# Fitting a minibinder to an Aeromonas exoribonuclease

The site on this 3'-5' exoribonuclease from Aeromonas poses a problem of mixed chemistry. Its helices and strands expose nonpolar side chains, while neighbouring loops offer charges and backbone groups, and a small helical binder must meet both. The structures and outcomes here all come from computation and have not been tested by experiment.

Target sequence: MQSGNQVSHYPRHPTVTPCVAPLDIETLAKTVDAVIATIALVARNVVTKEVLGEFYVRVNLEQPGRVTDEETLSFWHGQRESNPEAWGEVFGYSDDRIQLVDALIGLKSFIEDIERSTGMCVEVMGNGPEFDNTILTHASQQLGLGDLWHFRRNESMRTVVWMGRLLLGVDPKYQVPFIGVPHHALHDARHEGCTITEIVQAFIHALPTPGHE

Starting binder sequence: GNLQRVRALRAQVQRLIREVDAMPDTSYTRKLRQFLDAALLILNFLVAEAEEVEQAAANGDDPDDVEDGQGQAAFNIWFMTIMVNLIQEKVDAG

Each design is made from, and compared with, the parent sequence, meaning the best one so far. Every change is in the binder.

## 1. Does Q12R+M23R tend to improve or spoil binding?

It greatly improves predicted binding, and both changes enter the parent sequence. Neither Q12 in helix 1 nor M23 in a loop has a steady target contact. R12 now lies against target H13, while R23 just grazes target V7. Elsewhere, binder F45 gains target W162 and binder I82 gains target T17. The added contacts may explain the gain, but neither arginine can be credited alone.

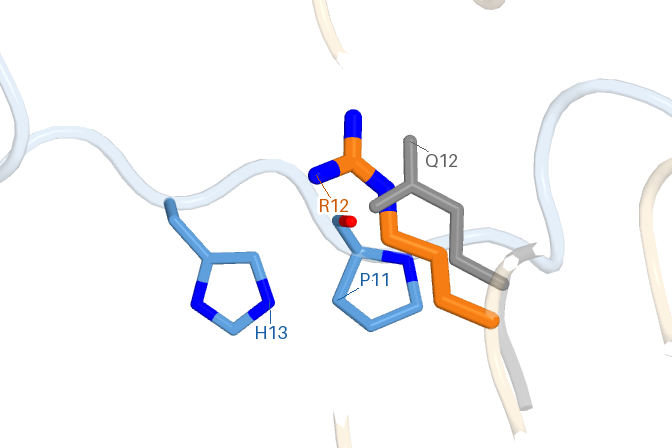
Q12R near target P11 and H13, with the old side chain gray, the new one orange and target residues blue. These views use one predicted model apiece and draw its polar contacts as dashes; the text follows the consensus of the predictions, so the two can differ.

## 2. How does L16I+I87V change affinity for the target?

It probably lowers it sharply, so the parent stays. In helix 1, L16 rests on target Y10, which I16 hardly reaches. In helix 3, the shorter V87 still meets target F203. Binder I82 loses target T17, and binder M83 loses target L167. Even conservative swaps may loosen a close nonpolar fit.

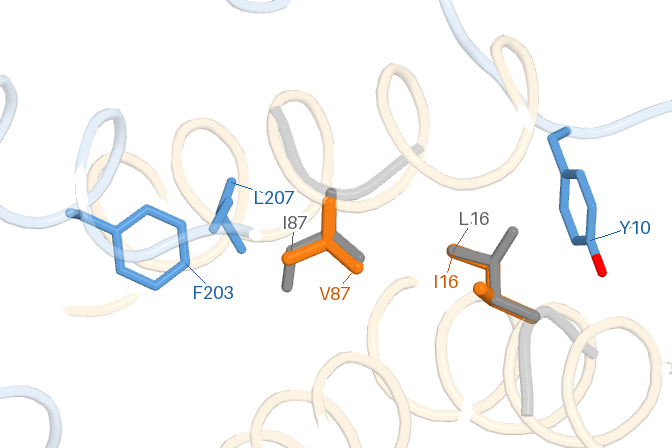
I87V and L16I with target Y10, F203 and L207.

## 3. Briefly: A74S+F79I and binding?

Little predicted effect, and the parent is kept. In helix 3, position 74 only brushes target E155 either way, and I79 covers target V160 and M163 as F79 does. Binder W78 gains target V46, while binder I82 loses target T17. An aromatic ring appears dispensable at 79 when isoleucine takes its place.

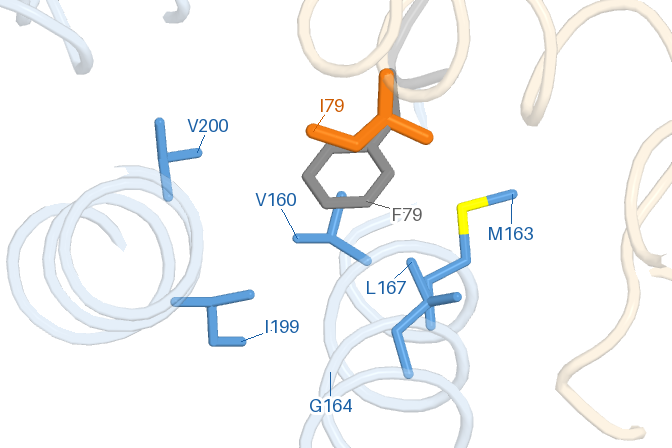
F79I among target V160, M163, L167 and V200.

## 4. Does S27R+F45Y tend to improve or spoil binding?

It seems to do neither in the prediction, so neither change is kept. In helix 2, S27 scarcely meets target E213, whereas R27 lies along it and hydrogen-bonds to its backbone. Y45 retains the contact of F45 with target W162. The new bond may add little because water competes well at a chain end.

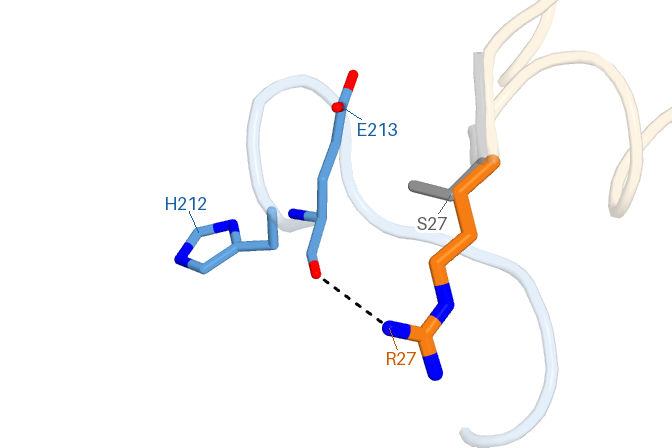
S27R beside target H212 and E213.

## 5. How does L41R+G69A change affinity for the target?

It probably raises it, and this design becomes the parent sequence. Neither position 41 in helix 2 nor 69 in helix 3 has a steady target contact before or after. Binder F35 and A38 gain target L167, though binder D68 approaches the like-charged target E130. Binder F75 leaves target P129 and S156, and binder W78 leaves target E155.

The effect looks indirect. Alanine favors a helix more than glycine does, and arginine suits an exposed surface better than leucine, but their contributions cannot be separated.

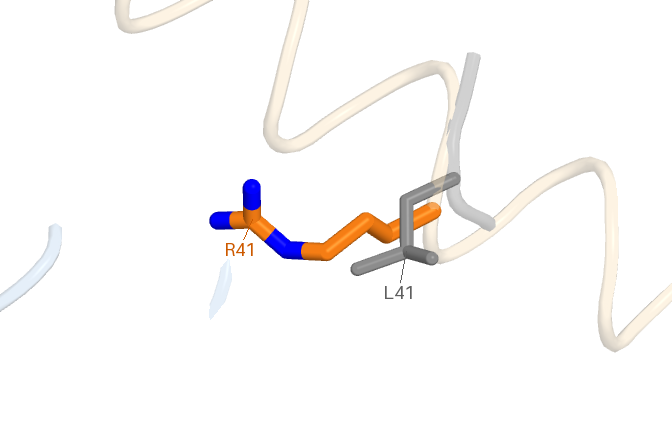
L41R, with no target residue close enough to be drawn.

## 6. Briefly: W78R+F79N and binding?

Predicted binding is badly impaired, and the parent stands. In helix 3, W78 hydrogen-bonds to the backbone of target T17 and rests against target P18, V20 and E123, while F79 covers target V160 and M163. The variant has no reliable placement on the target. Putting charged and polar groups on this largely nonpolar surface is a likely cause.

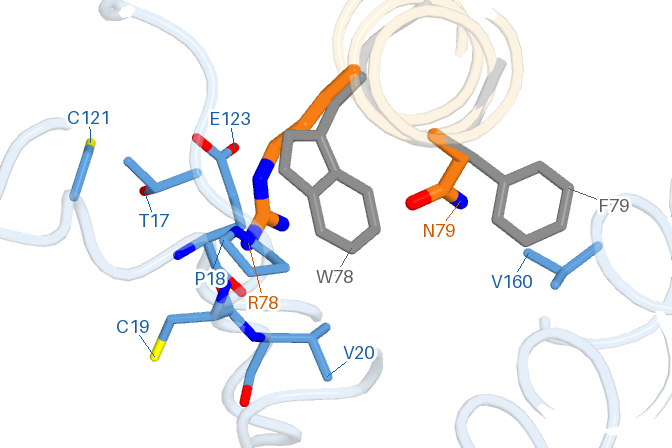
W78R+F79N laid onto the earlier design's pose, near target T17, P18, V20, E123 and V160.

## 7. Does E67W+F75H tend to improve or spoil binding?

It spoils predicted binding severely, so both changes are dropped. In helix 3, E67 forms a salt bridge with target R153, which W67 trades for contact with target F151. F75 sits against target V20, M125 and V160, whereas H75 hydrogen-bonds to target E155 and the backbone of S156. Binder F35 and A38 also lose target L167. The new contacts apparently cannot repay the lost charge pair and nonpolar burial.

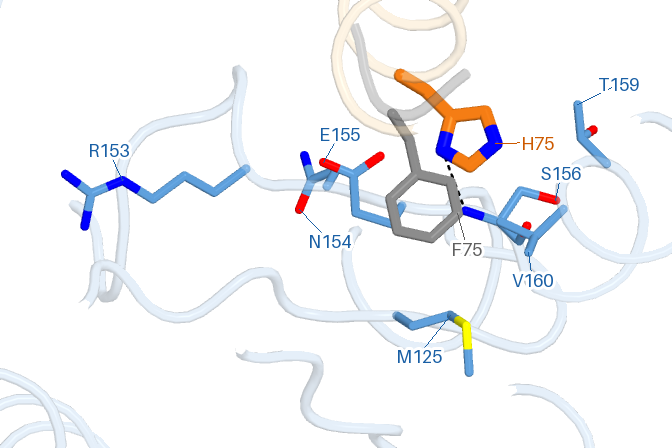
F75H near target M125, E155, S156 and V160.

## 8. How does L32F+L86K change affinity for the target?

It probably lowers it greatly, leaving the parent in place. L32 in helix 2 touches target P208, and L86 in helix 3 lies against target F203 and I204. The variant cannot be positioned with confidence. Lysine would bring a charge onto a greasy patch, and phenylalanine may crowd the proline, so either could be responsible.

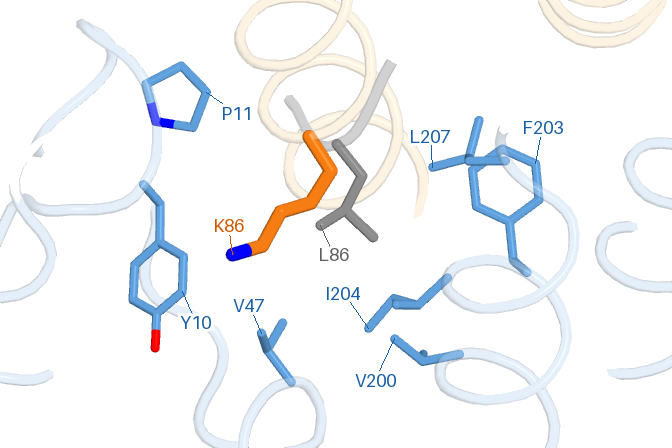
L86K laid onto the earlier design's pose, near target V200, F203, I204 and L207.

## 9. Briefly: L46I+N85V and binding?

No clear effect is predicted, and the parent carries on. Position 46 in helix 2 only skims target M163 with either side chain. In helix 3, V85 gives up the faint contact of N85 with target H13. Binder S27 also loses a hydrogen bond that it makes in the current parent, to the backbone of target E213. These contacts all seem marginal.

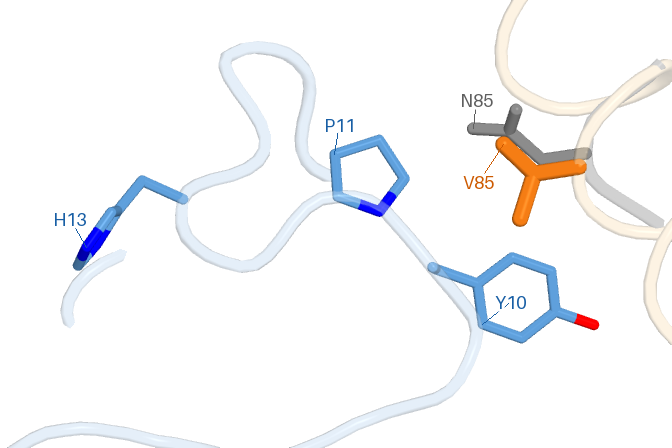
N85V near target Y10, P11 and H13.

## 10. Does F35W+F79Y tend to improve or spoil binding?

It spoils predicted binding badly and is not retained. F35 in helix 2 nestles among target L167, F203, A206, L207 and P208, while F79 covers target V160 and M163. With the larger rings, no dependable complex emerges. Tryptophan may overfill its space, or the tyrosine hydroxyl may be buried without a partner.

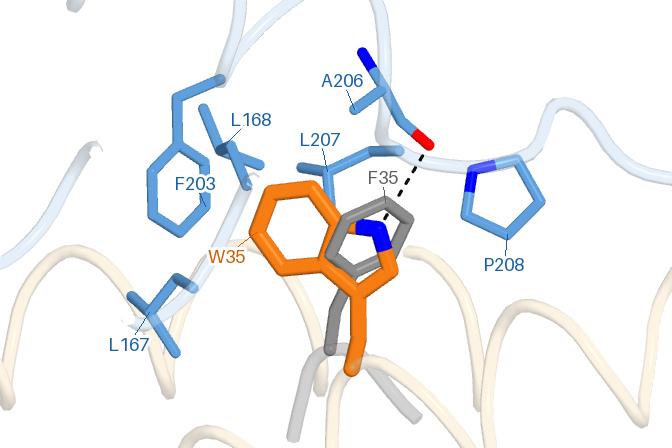
F35W with target L167, F203, A206, L207 and P208.

## 11. How does S27E+K31L change affinity for the target?

It probably leaves it about the same, and the parent remains. In helix 2, E27 loses the contact and hydrogen bond of S27 with target E213, while L31 touches target P208 just as K31 does. Designs with serine, arginine and glutamate at 27 all fare like their parents or one another, suggesting that this position is permissive.

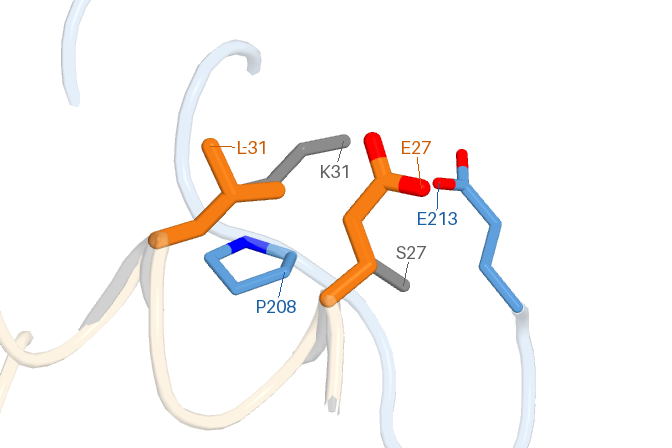
S27E+K31L beside target P208 and E213.

## 12. Briefly: Y28Q+T81I and binding?

Predicted binding is strongly impaired, so the parent is kept. Y28 in helix 2 lies along target P208, T209 and P210. Q28 still reaches both prolines and hydrogen-bonds to the T209 backbone, while I81 in helix 3 keeps the contact of T81 with target V16. Among other shifts, binder F35 loses target P208 and binder I42 loses target M163. A flat ring may suit the prolines better than an amide, although T81I could also contribute.

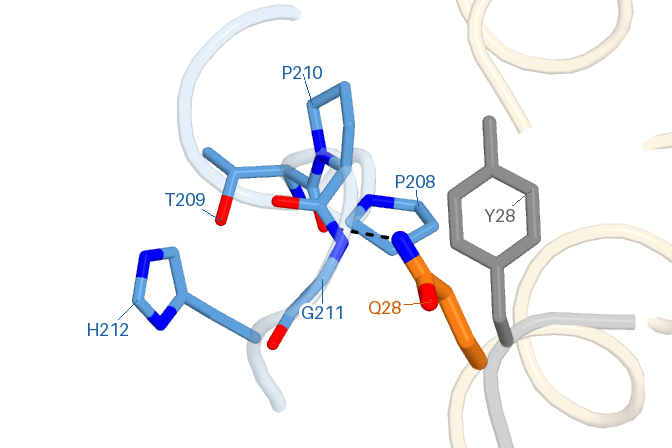
Y28Q along target P208, T209 and P210.

## 13. Does Y28N+Q88L tend to improve or spoil binding?

It spoils predicted binding heavily, and neither change is carried forward. Asparagine replaces the ring that covers target P208 through P210, while Q88 in helix 3 has no steady target contact to lose. The variant's position on the target is uncertain. Together with the previous design, this points toward Y28 mattering, without isolating it.

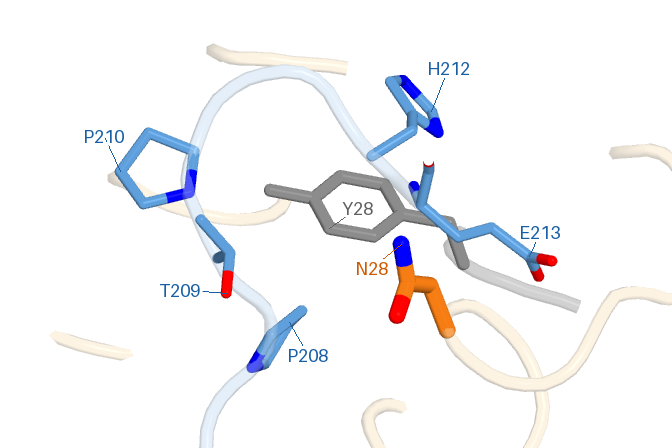
Y28N near target P208, T209 and P210.

## 14. How does L32M+Q72S change affinity for the target?

It probably lowers it, so the parent stays. M32 keeps the contact of L32 with target P208. In helix 3, Q72 hydrogen-bonds to target E155, but S72 only grazes E155 and R153. Binder K90 loses its hold on target P208, including a backbone hydrogen bond, and binder S27 loses its bond to target E213. Serine may simply be too short to replace glutamine here.

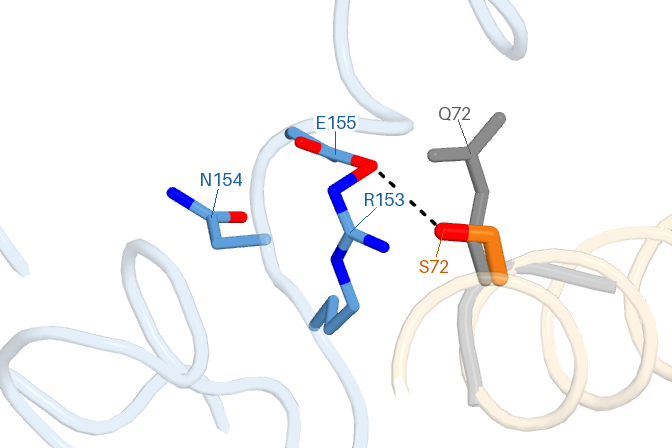
Q72S beside target R153, N154 and E155.

## 15. Briefly: A74T+L86M and binding?

A large loss is predicted, and the parent stands. In helix 3, A74 lightly brushes target R152, and L86 rests on target F203 and I204. The variant finds no trustworthy binding position, which the contacts do not readily explain. Leucine's shape may matter beyond its greasiness, or the branched threonine may strain the helix.

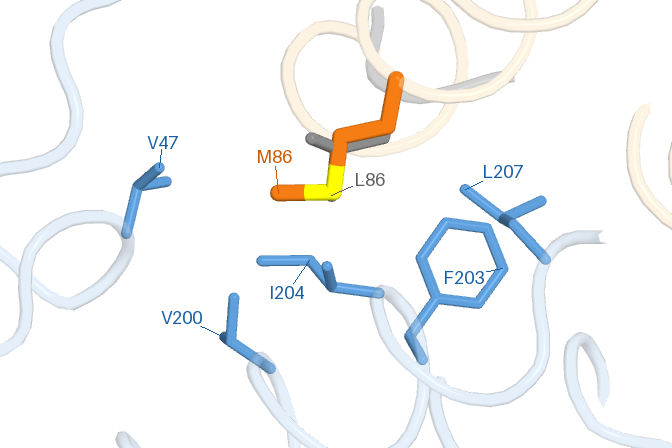
L86M among target V200, F203, I204 and L207.

## 16. Does G71Y+F79V tend to improve or spoil binding?

It greatly spoils predicted binding and is set aside. In helix 3, G71 sits just within reach of target R153 and N154, whereas Y71 grazes target F151. V79 keeps target V160 and M163 and adds T159, but the binder shifts, and its F35 and A38 lose target L167. Since isoleucine is tolerated at 79, the bulk at 71 is a plausible cause, though valine may also be too small.

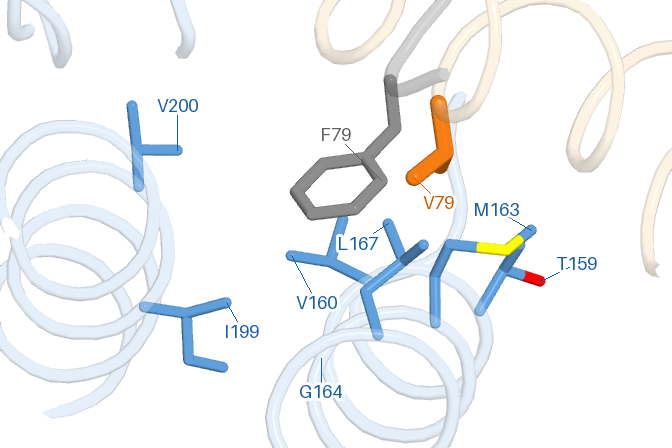
F79V near target T159, V160 and M163.

## 17. How does I42Y+F79M change affinity for the target?

It probably lowers it steeply, and the parent continues. I42 in helix 2 fits against target M163, L166 and L167, and F79 shares M163 while also covering V160. No convincing arrangement is found for the variant. Tyrosine may be too large and polar for this patch, but the methionine's part is unresolved.

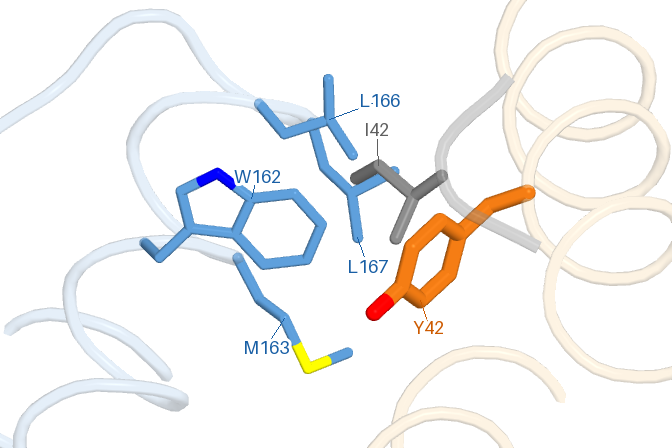
I42Y with target W162, M163, L166 and L167.

## 18. Briefly: I42Y+F75S and binding?

Predicted binding is much impaired, so the parent is retained. Y42 keeps target L166 and L167 but loses M163. S75 leaves the V20, M125 and V160 patch of the target and hydrogen-bonds to its E155 and S156 backbone. Binder N76 gains a hydrogen bond to target T159, while binder F35 and A38 lose target L167. As with H75, extra polar contacts seem a poor exchange for nonpolar burial.

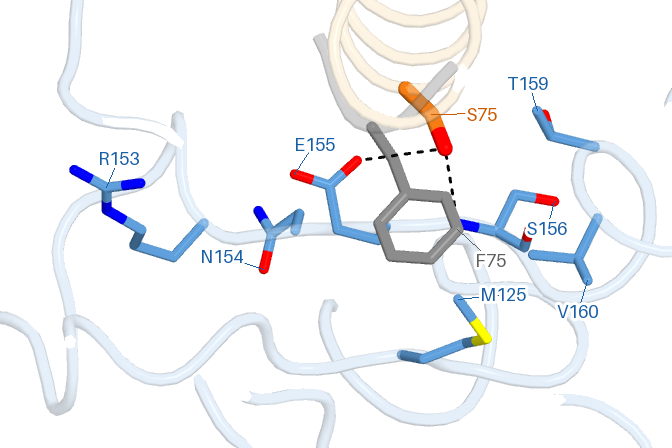
F75S near target M125, E155, S156 and V160.

## What does this target want from a binder?

The best design overall is design 5, carrying Q12R+M23R+L41R+G69A, and its predicted binding is far better than that of the start.

Final binder sequence: GNLQRVRALRARVQRLIREVDARPDTSYTRKLRQFLDAALRILNFLVAEAEEVEQAAANGDDPDDVEDAQGQAAFNIWFMTIMVNLIQEKVDAG

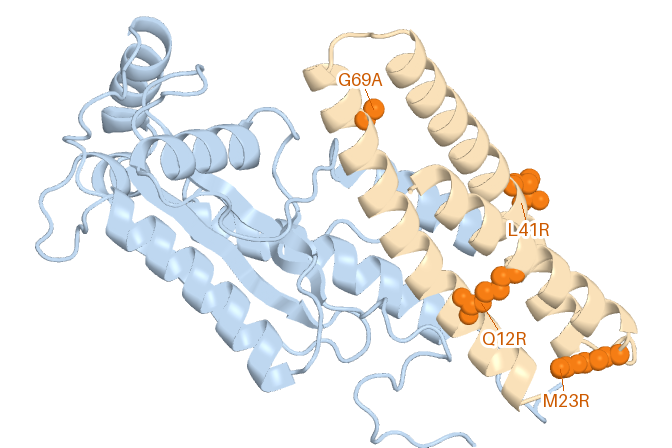
The final complex, with the target pale blue, the binder pale orange and side chains that differ from the start as orange spheres.

The predictions favor a closely fitted nonpolar face on binder helices 2 and 3. Aromatic side chains suit binder Y28 on the target's P208 to P210 loop, F35 near target L167 and F203, F75 against target V20, M125 and V160, and W78 beside target P18 and V20. Position 79 accepts phenylalanine or isoleucine over target V160 and M163. Binder I42, M83, L86 and I87 supply aliphatic cover for the target's M163, L166, L167, F203 and I204.

Around this face, the predictions favor keeping polar side chains long enough to reach their partners: binder E67 to target R153, binder Q72 to target E155, and binder K90 to the target P208 backbone. Binder positions 27, 31, 46 and 85 appear more forgiving.

They disfavor polar replacements within the nonpolar face, larger side chains at snug positions such as 35, 42 and 71, and hydrogen bonds gained at the expense of burial. The gains arise from changes at the edge of the interface or away from it, with the central residues intact. Because the changes come in pairs, these preferences for individual positions remain inferences.